# Designing a minibinder against ribosomal protein uS17

The target is the bacterial small ribosomal subunit protein uS17.

Target sequence: MSEEQNTESQSQANTAERNRRKERVGKVVSNKMQKSIVVAVERYVQHRVYKKYYKQTTKIMAHDEKNDAKLGDTVRIMESRPLSKRKAWRLVEIIERAK

Starting binder sequence: NAEEERWLELFYEREERLMAEDSAEFDRIVENYGGDEAMRLTMELRERYERKMERVEDEVMAQVEREAAQ

The two are predicted to dock like this:
């Protein structure tokens, strides 16, 4: 029991570092490329000084290895691990198919 | 708050121009580069855009402060 507590503390610290990978949710606005999609992500960002929220929209390119996502799908994308030399966004889930 | 509303007006004007420039550069990268290179360049573009937005926030705040001092 006590020895596993030390292991759990190390595992929890490592999990916190892995959980720093950024995730975004947005709509697919282009899937014309092989194994890649363009996702439009809307975020509500808080102004640093006046503490008000405003909407920010950006486009992110993500890998879609199986060409699964289609135009208009709502998807979740994830950034690669922070120390990876090949930093990239990739499709991890299709939340809702376009009608 | 009048200063906050002025800040937001100035910020949205600058943001609109930056977003249009960013979107055009994004599209150019995707059209002209292959998968891994396009991914790298668009990730760099996202970081550069974030830095530009921070600079705009500071510049607009400075403008609001100048107007208040007059």
């Amino acid at each position: 029991m006590s020895e596993e507590q030390n292991t759990e503390s190390q595992s929890q610290a490592n999990t916190a570092e892995r959980n720093r990978r950024k995730e975004r949710v947005g709509k697919v606005v282009s899937n014309k490329m092989q194994k890649s999609i363009v996702v439009a992500v809307e975020r509500y960002v808080q102004h640093r000084v006046y503490k008000k929220y405003y909407k920010q929209t950006t486009k992110i390119m993500a890998h879609d290895e199986k060409n699964d996502a289609k135009l208009g799908d709502t998807v979740r994308i994830m950034e690669s691990r922070p120390l990876s030399k090949r930093k990239a966004w990739r499709l991890v889930e299709i939340i809702e198919r376009a009608k | 708050n009048a200063e906050e509303e002025r800040w937001l007006e100035l910020f949205y004007e600058r943001e609109e121009r930056l977003m249009a420039e960013d979107s055009a550069e994004f599209d150019r990268i995707v059209e002209n580069y292959g998968g891994d290179e396009a991914m790298r360049l668009t990730m760099e573009l996202r970081e550069r855009y974030e830095r530009k937005m921070e600079r705009v926030e500071d510049e607009v705040m400075a403008q609001v402060e100048r107007e208040a001092a007059q």

All structures and effects on binding described here are computed predictions, and none has been tested by experiment.

1. Summary for F26→V with M43→R: a large predicted setback. In the starting binder, F26 on helix 1 lies against target V38, K59, I60 and M61, while M43 on helix 2 meets target E79, K87, A88 and W89. The variant cannot be placed reliably on the target. Lost nonpolar surface and added charge could both contribute. The starting design remains the running best.

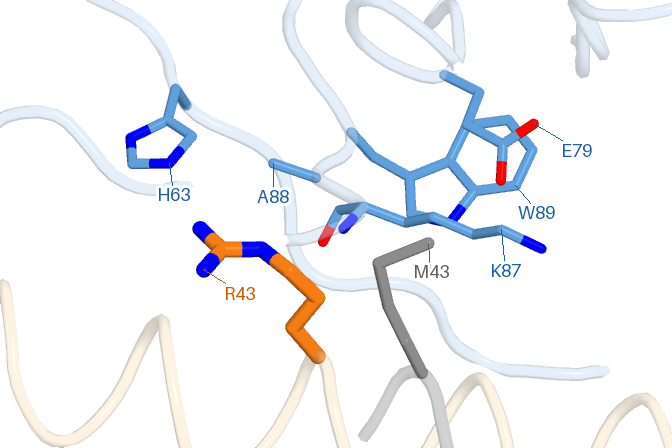
Binder M43→R near target H63, E79, K87, A88 and W89, with the old side chain gray, the new one orange and target residues blue. Throughout, dashed lines are the polar contacts of just the one model drawn; the text follows the consensus of the predictions, so the two can differ.

2. Introducing M43→D and E57→D into the binder decreases its predicted affinity. On helix 2, E57 originally forms a salt bridge with target R48 and a hydrogen bond with target Y54. The new binding geometry is uncertain, but aspartate may be too short at 57, or too polar to replace methionine beside target W89. Neither replacement is kept.

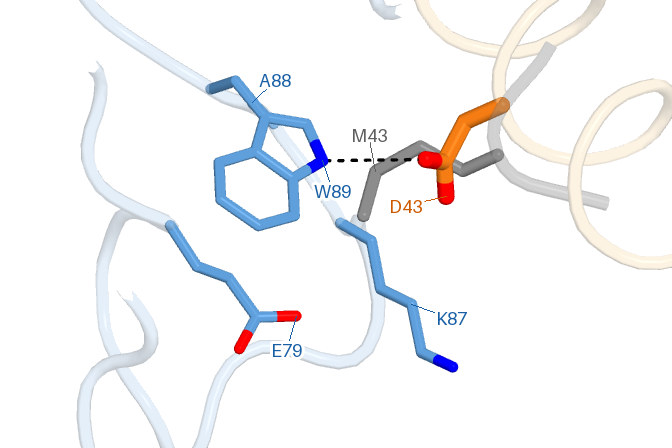
Binder M43→D beside target E79, K87, A88 and W89.

3. Following F26→R and E57→D, the complex is predicted to be much less stable, and the pair is discarded. No dependable arrangement emerges. Because round 2 shares E57→D, the comparison suggests that charge in place of F26, beside target V38, I60 and M61, is especially costly.

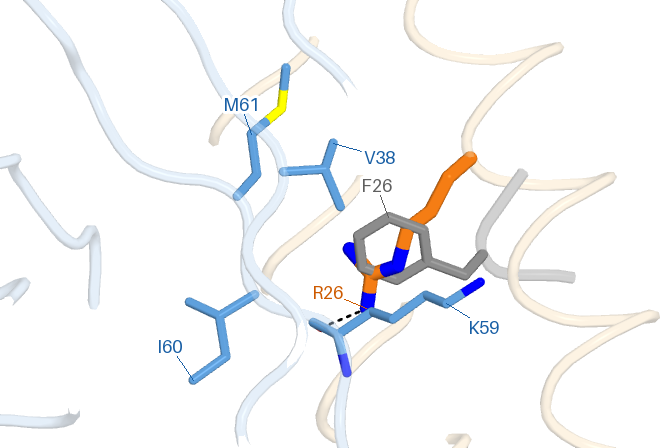
Binder F26→R beside target V38, K59, I60 and M61.

4. Summary for M43→R alone: a predicted setback, so methionine stays. Although target E79 offers arginine a possible partner, no trustworthy contacts can be assigned. The surface around target A88 and W89 probably prefers an uncharged, hydrophobic side chain. The greater loss in round 1 implies that F26→V does additional harm there.

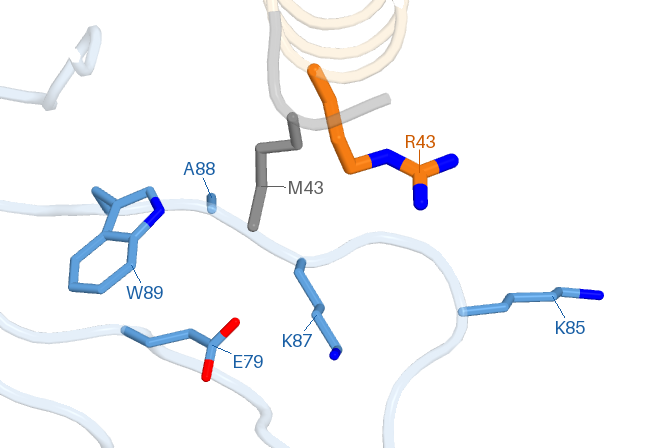
Binder M43→R among target E79, K85, K87, A88 and W89.

5. Introducing F26→W and Y49→Q lowers the binder's expected affinity, and neither is retained. The variant's position on the target is unresolved. Tryptophan may be too bulky for the site of F26, while glutamine removes the helix 2 ring that rests on target T58. Their effects cannot be separated.

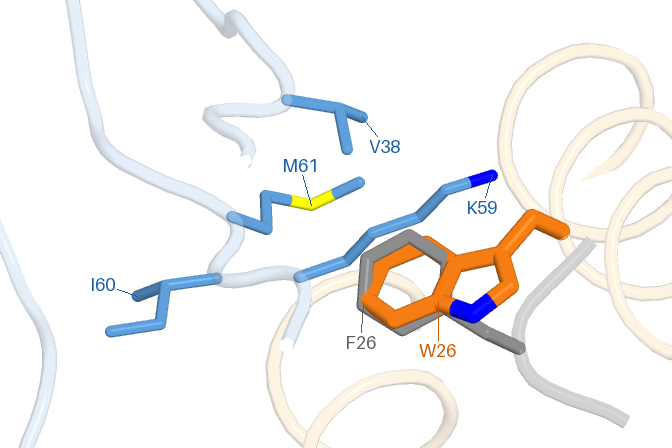
Binder F26→W with target V38, K59, I60 and M61.

6. Following L8→V, the modeled complex is more stable, and this variant becomes the running best. L8 on helix 1 only grazes target K52, and valine makes no persistent contact with the target. The contacts do not explain the gain.

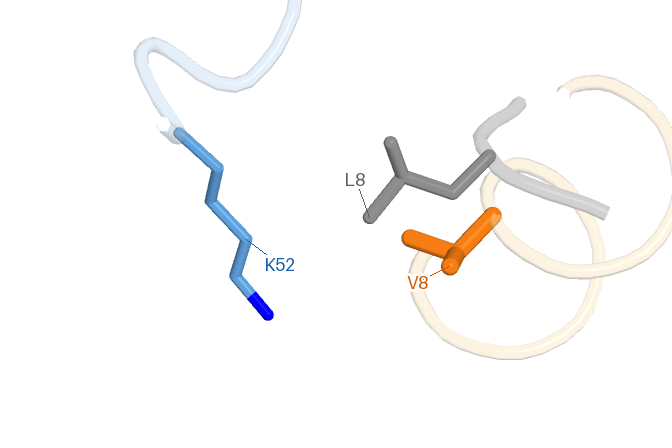
Binder L8→V near target K52.

7. Summary for S23→D with E54→W: a predicted setback. On helix 1, S23 hydrogen-bonds to target K59, whereas aspartate scarcely meets that lysine despite its complementary charge. On helix 2, E54 has no regular target partner, and tryptophan adds packing against target R48. The added packing may fail to repay the lost hydrogen bond. Both replacements are dropped.

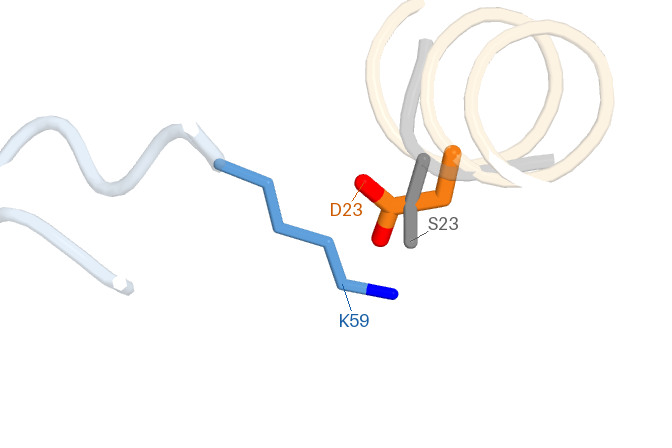
Binder S23→D near target K59.

8. Introducing R46→P decreases the binder's computed affinity, so arginine stays. R46 lies against target T58 and I60 and hydrogen-bonds to the backbone of target K59. Proline keeps only the I60 contact. Binder V30 also loses target M33, and binder E47 loses its salt bridge to target K87. Lacking a backbone amide hydrogen, proline may distort helix 2.

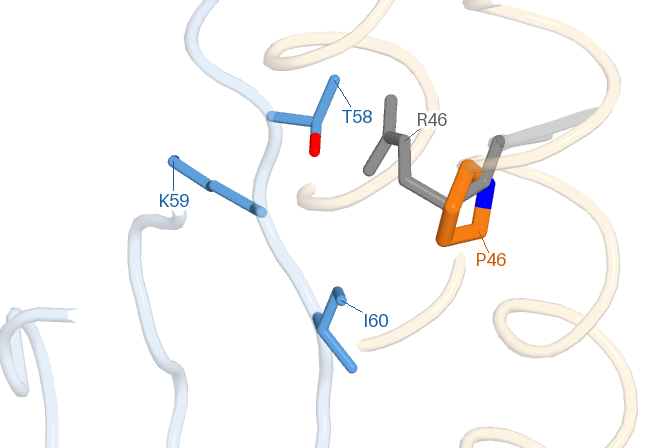
Binder R46→P with target T58, K59 and I60.

9. Following S23→D and M39→F, the complex is expected to be far less stable, and the running best stands. M39 on helix 2 fits against target M61, A62, H63 and A88. The variant has no reliable placement, but a rigid ring may fit poorly where flexible methionine sits, compounding any loss at target K59.

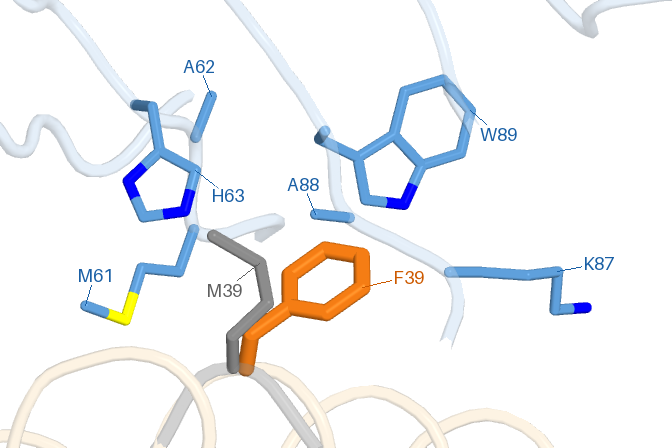
Binder M39→F, overlaid on the earlier design's pose, with target M61, A62, H63, K87, A88 and W89.

10. Summary for A38→R with M39→Q: a large predicted setback, and neither is carried forward. Both original helix 2 residues touch target M61, and the new contacts are uncertain. Arginine may crowd the space that alanine occupies, while glutamine brings a polar amide to an apparently hydrophobic site.

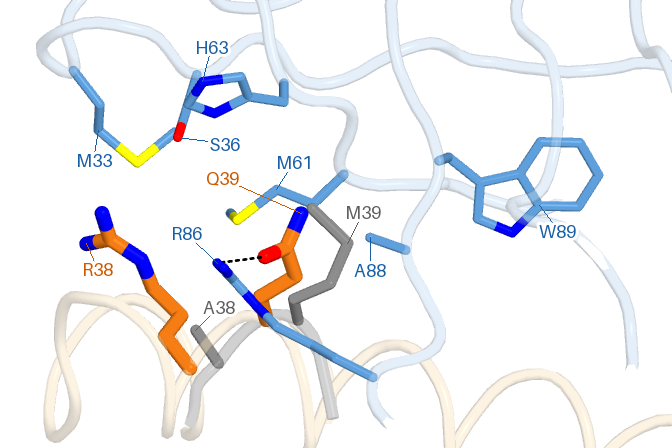
Binder M39→Q and A38→R near target M33, M61, H63, R86, A88 and W89.

11. Introducing F11→Y sharply decreases predicted affinity, so phenylalanine is retained. F11 on helix 1 leans against target Y54. The only addition is a hydroxyl group, yet the binder no longer docks convincingly. That group may lack room or a hydrogen-bonding partner.

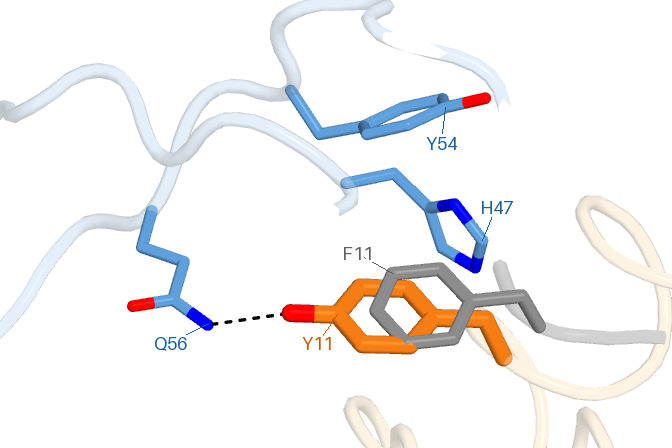
Binder F11→Y with target H47, Y54 and Q56.

12. Following F26→Y and T42→S, the modeled complex is much less stable, and both are set aside. T42 on helix 2 only brushes target M61, whereas F26 is extensively engaged. A hydroxyl on that ring is therefore a plausible liability, although the bound geometry is unclear and serine could also weaken the helix.

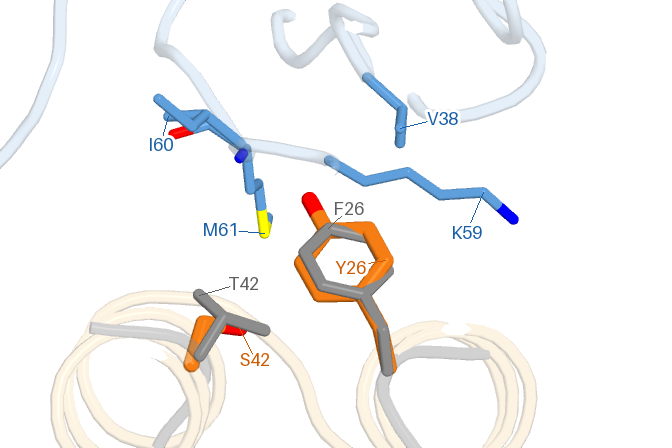
Binder F26→Y and T42→S, overlaid on the earlier design's pose, with target V38, K59, I60 and M61.

13. Summary for E50→W: a predicted setback, so glutamate stays. E50 on helix 2 forms a salt bridge with target R43. Tryptophan lies against the same arginine but cannot pair with its charge, and the bridge from binder E47 to target K87 also disappears. Charge appears more useful here than bulk.

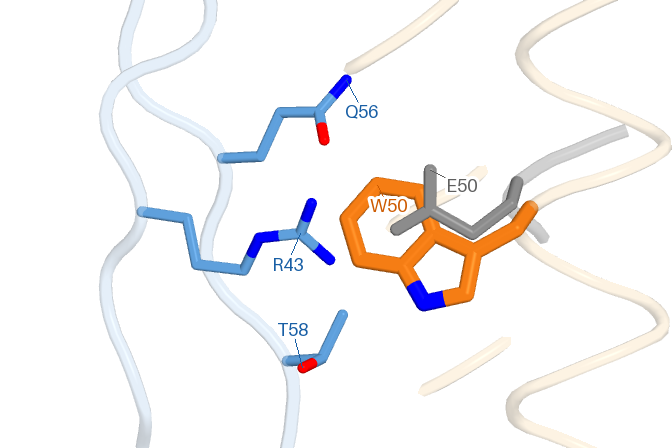
Binder E50→W with target R43, Q56 and T58.

14. Introducing F11→W and F26→I greatly reduces expected affinity, and the pair is rejected. No clear binding mode is found. The larger ring at 11 may crowd target Y54, while branched isoleucine may cover the patch around target I60 less well than a flat ring. Hydrophobicity alone seems insufficient.

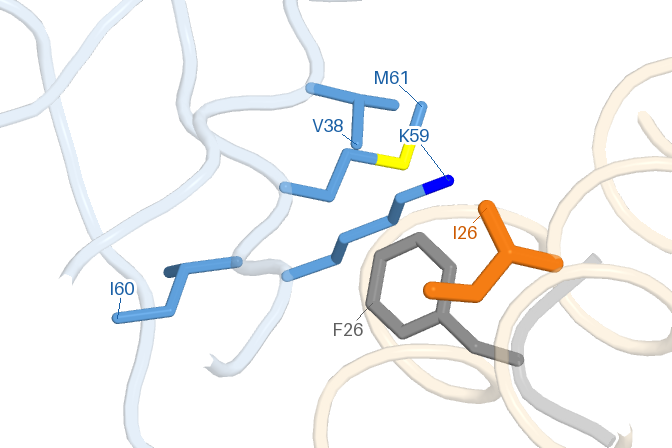
Binder F26→I beside target V38, K59, I60 and M61.

15. Following F11→I and V30→A, the complex is predicted to be far less stable, leaving the running best unchanged. These helix 1 positions originally contact target Y54 and M33, respectively. Both side chains shrink, which could loosen the packing, but the variant's model is too uncertain to show this.

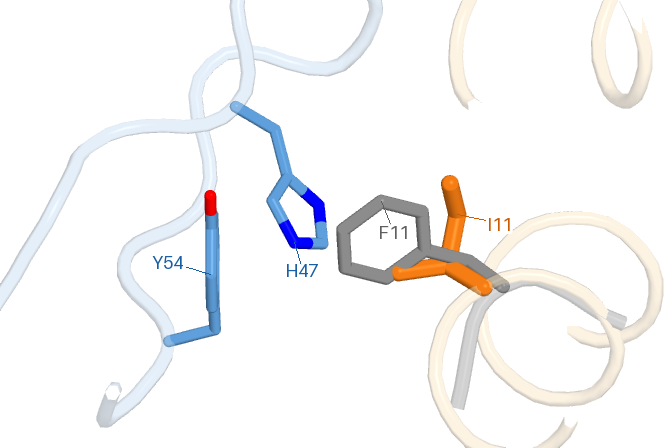
Binder F11→I, overlaid on the earlier design's pose, with target H47 and Y54.

16. Summary for Y49→H: a large predicted setback, so tyrosine stays. Y49 covers target Q56 and T58, whereas histidine only skims T58. Nearby, binder R46 loses its own contact with T58 and comes close to the like charge of target R24. The larger ring may both supply packing and help position its neighbor.

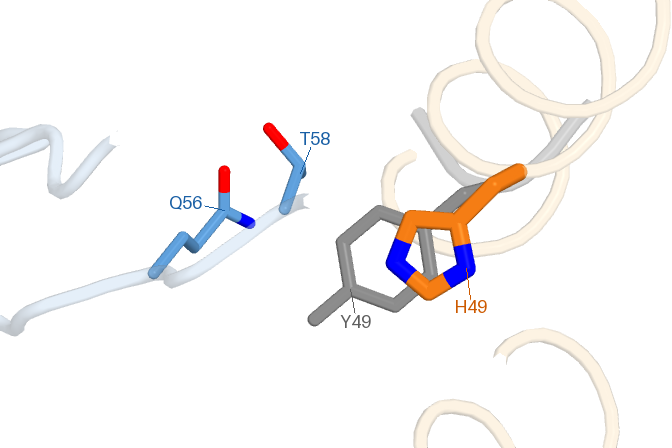
Binder Y49→H with target Q56 and T58.

17. Introducing W7→F and M19→E increases predicted affinity, and both helix 1 replacements join V8 in the running best. F7 preserves the contacts with target H47 and Y50, and E19 settles against target T57, which methionine hardly reaches. Binder E57 gains packing with target R48, while binder Y12 loses target Y54 and binder E47 loses its bridge to target K87. The closer fit may outweigh these losses, but neither replacement can be credited alone.

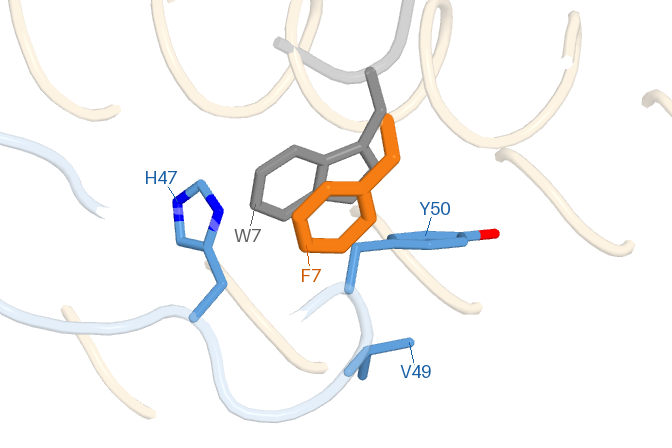
Binder W7→F with target H47, V49 and Y50.

18. Following E15→N and M53→F, the modeled complex is more stable, and both are kept. On helix 1, N15 retains the contact with target Y54 and adds a backbone hydrogen bond to it. On helix 2, F53 extends methionine's contact with Y54 to target V45 and Q56. Elsewhere, binder V8 meets target K52, and binder Y12 and E19 hydrogen-bond to the target's Y53 backbone and Y54, respectively. Binder E4 loses packing with target K52, as does binder F11 with target H47. Together, the replacements appear to enclose target Y54 more fully.

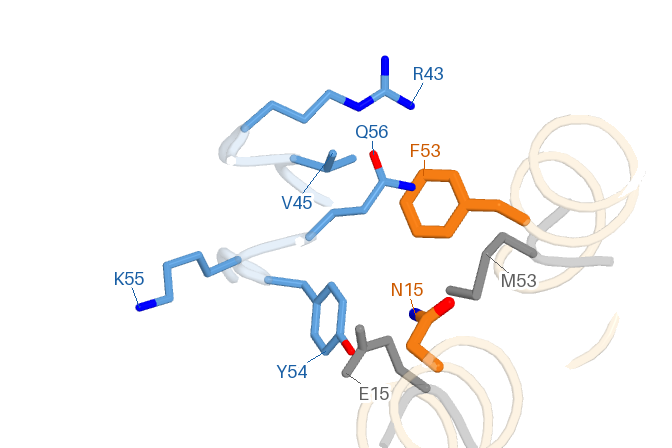
Binder M53→F and E15→N with target R43, V45, Y54, K55 and Q56.

The best design overall comes from round 18. It carries W7→F, L8→V, E15→N, M19→E and M53→F, and is predicted to bind far better than the starting design, with a confidently modeled interface.

Final binder sequence: NAEEERFVELFYERNERLEAEDSAEFDRIVENYGGDEAMRLTMELRERYERKFERVEDEVMAQVEREAAQ

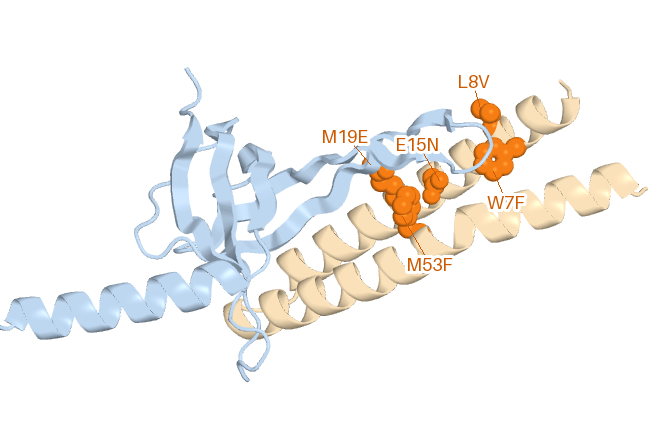
The whole final complex, with the target pale blue, the binder pale orange and side chains that differ from the start as orange spheres.

The predictions favor a binder with closely fitted nonpolar side chains along the target's strands. Binder F26, A38 and M39 gather around target M61, and binder M43 reaches target A88 and W89. Farther along, binder F11 and F53 contact target Y54, binder Y49 covers target Q56 and T58, and binder F7 meets target H47 and Y50. Valine is favored over leucine at binder position 8, while F7 with E19, and N15 with F53, are supported only as pairs.

Around this packing, the favored design offers acidic side chains to a basic target: binder E4, D27, D36 and E50 pair with target K52, K59, R86 and R43, respectively, and binder E57 and D58 with target R48. Binder S23 and R46 add hydrogen bonds to target K59.

In the binder, single replacements argue against tyrosine at 11, arginine at 43, proline at 46, histidine at 49 and tryptophan at 50. Every variant that replaces F26 or M39 also fares worse, though always with a second change present. At these closely packed positions, the predictions favor preserving side-chain shape as well as hydrophobic character.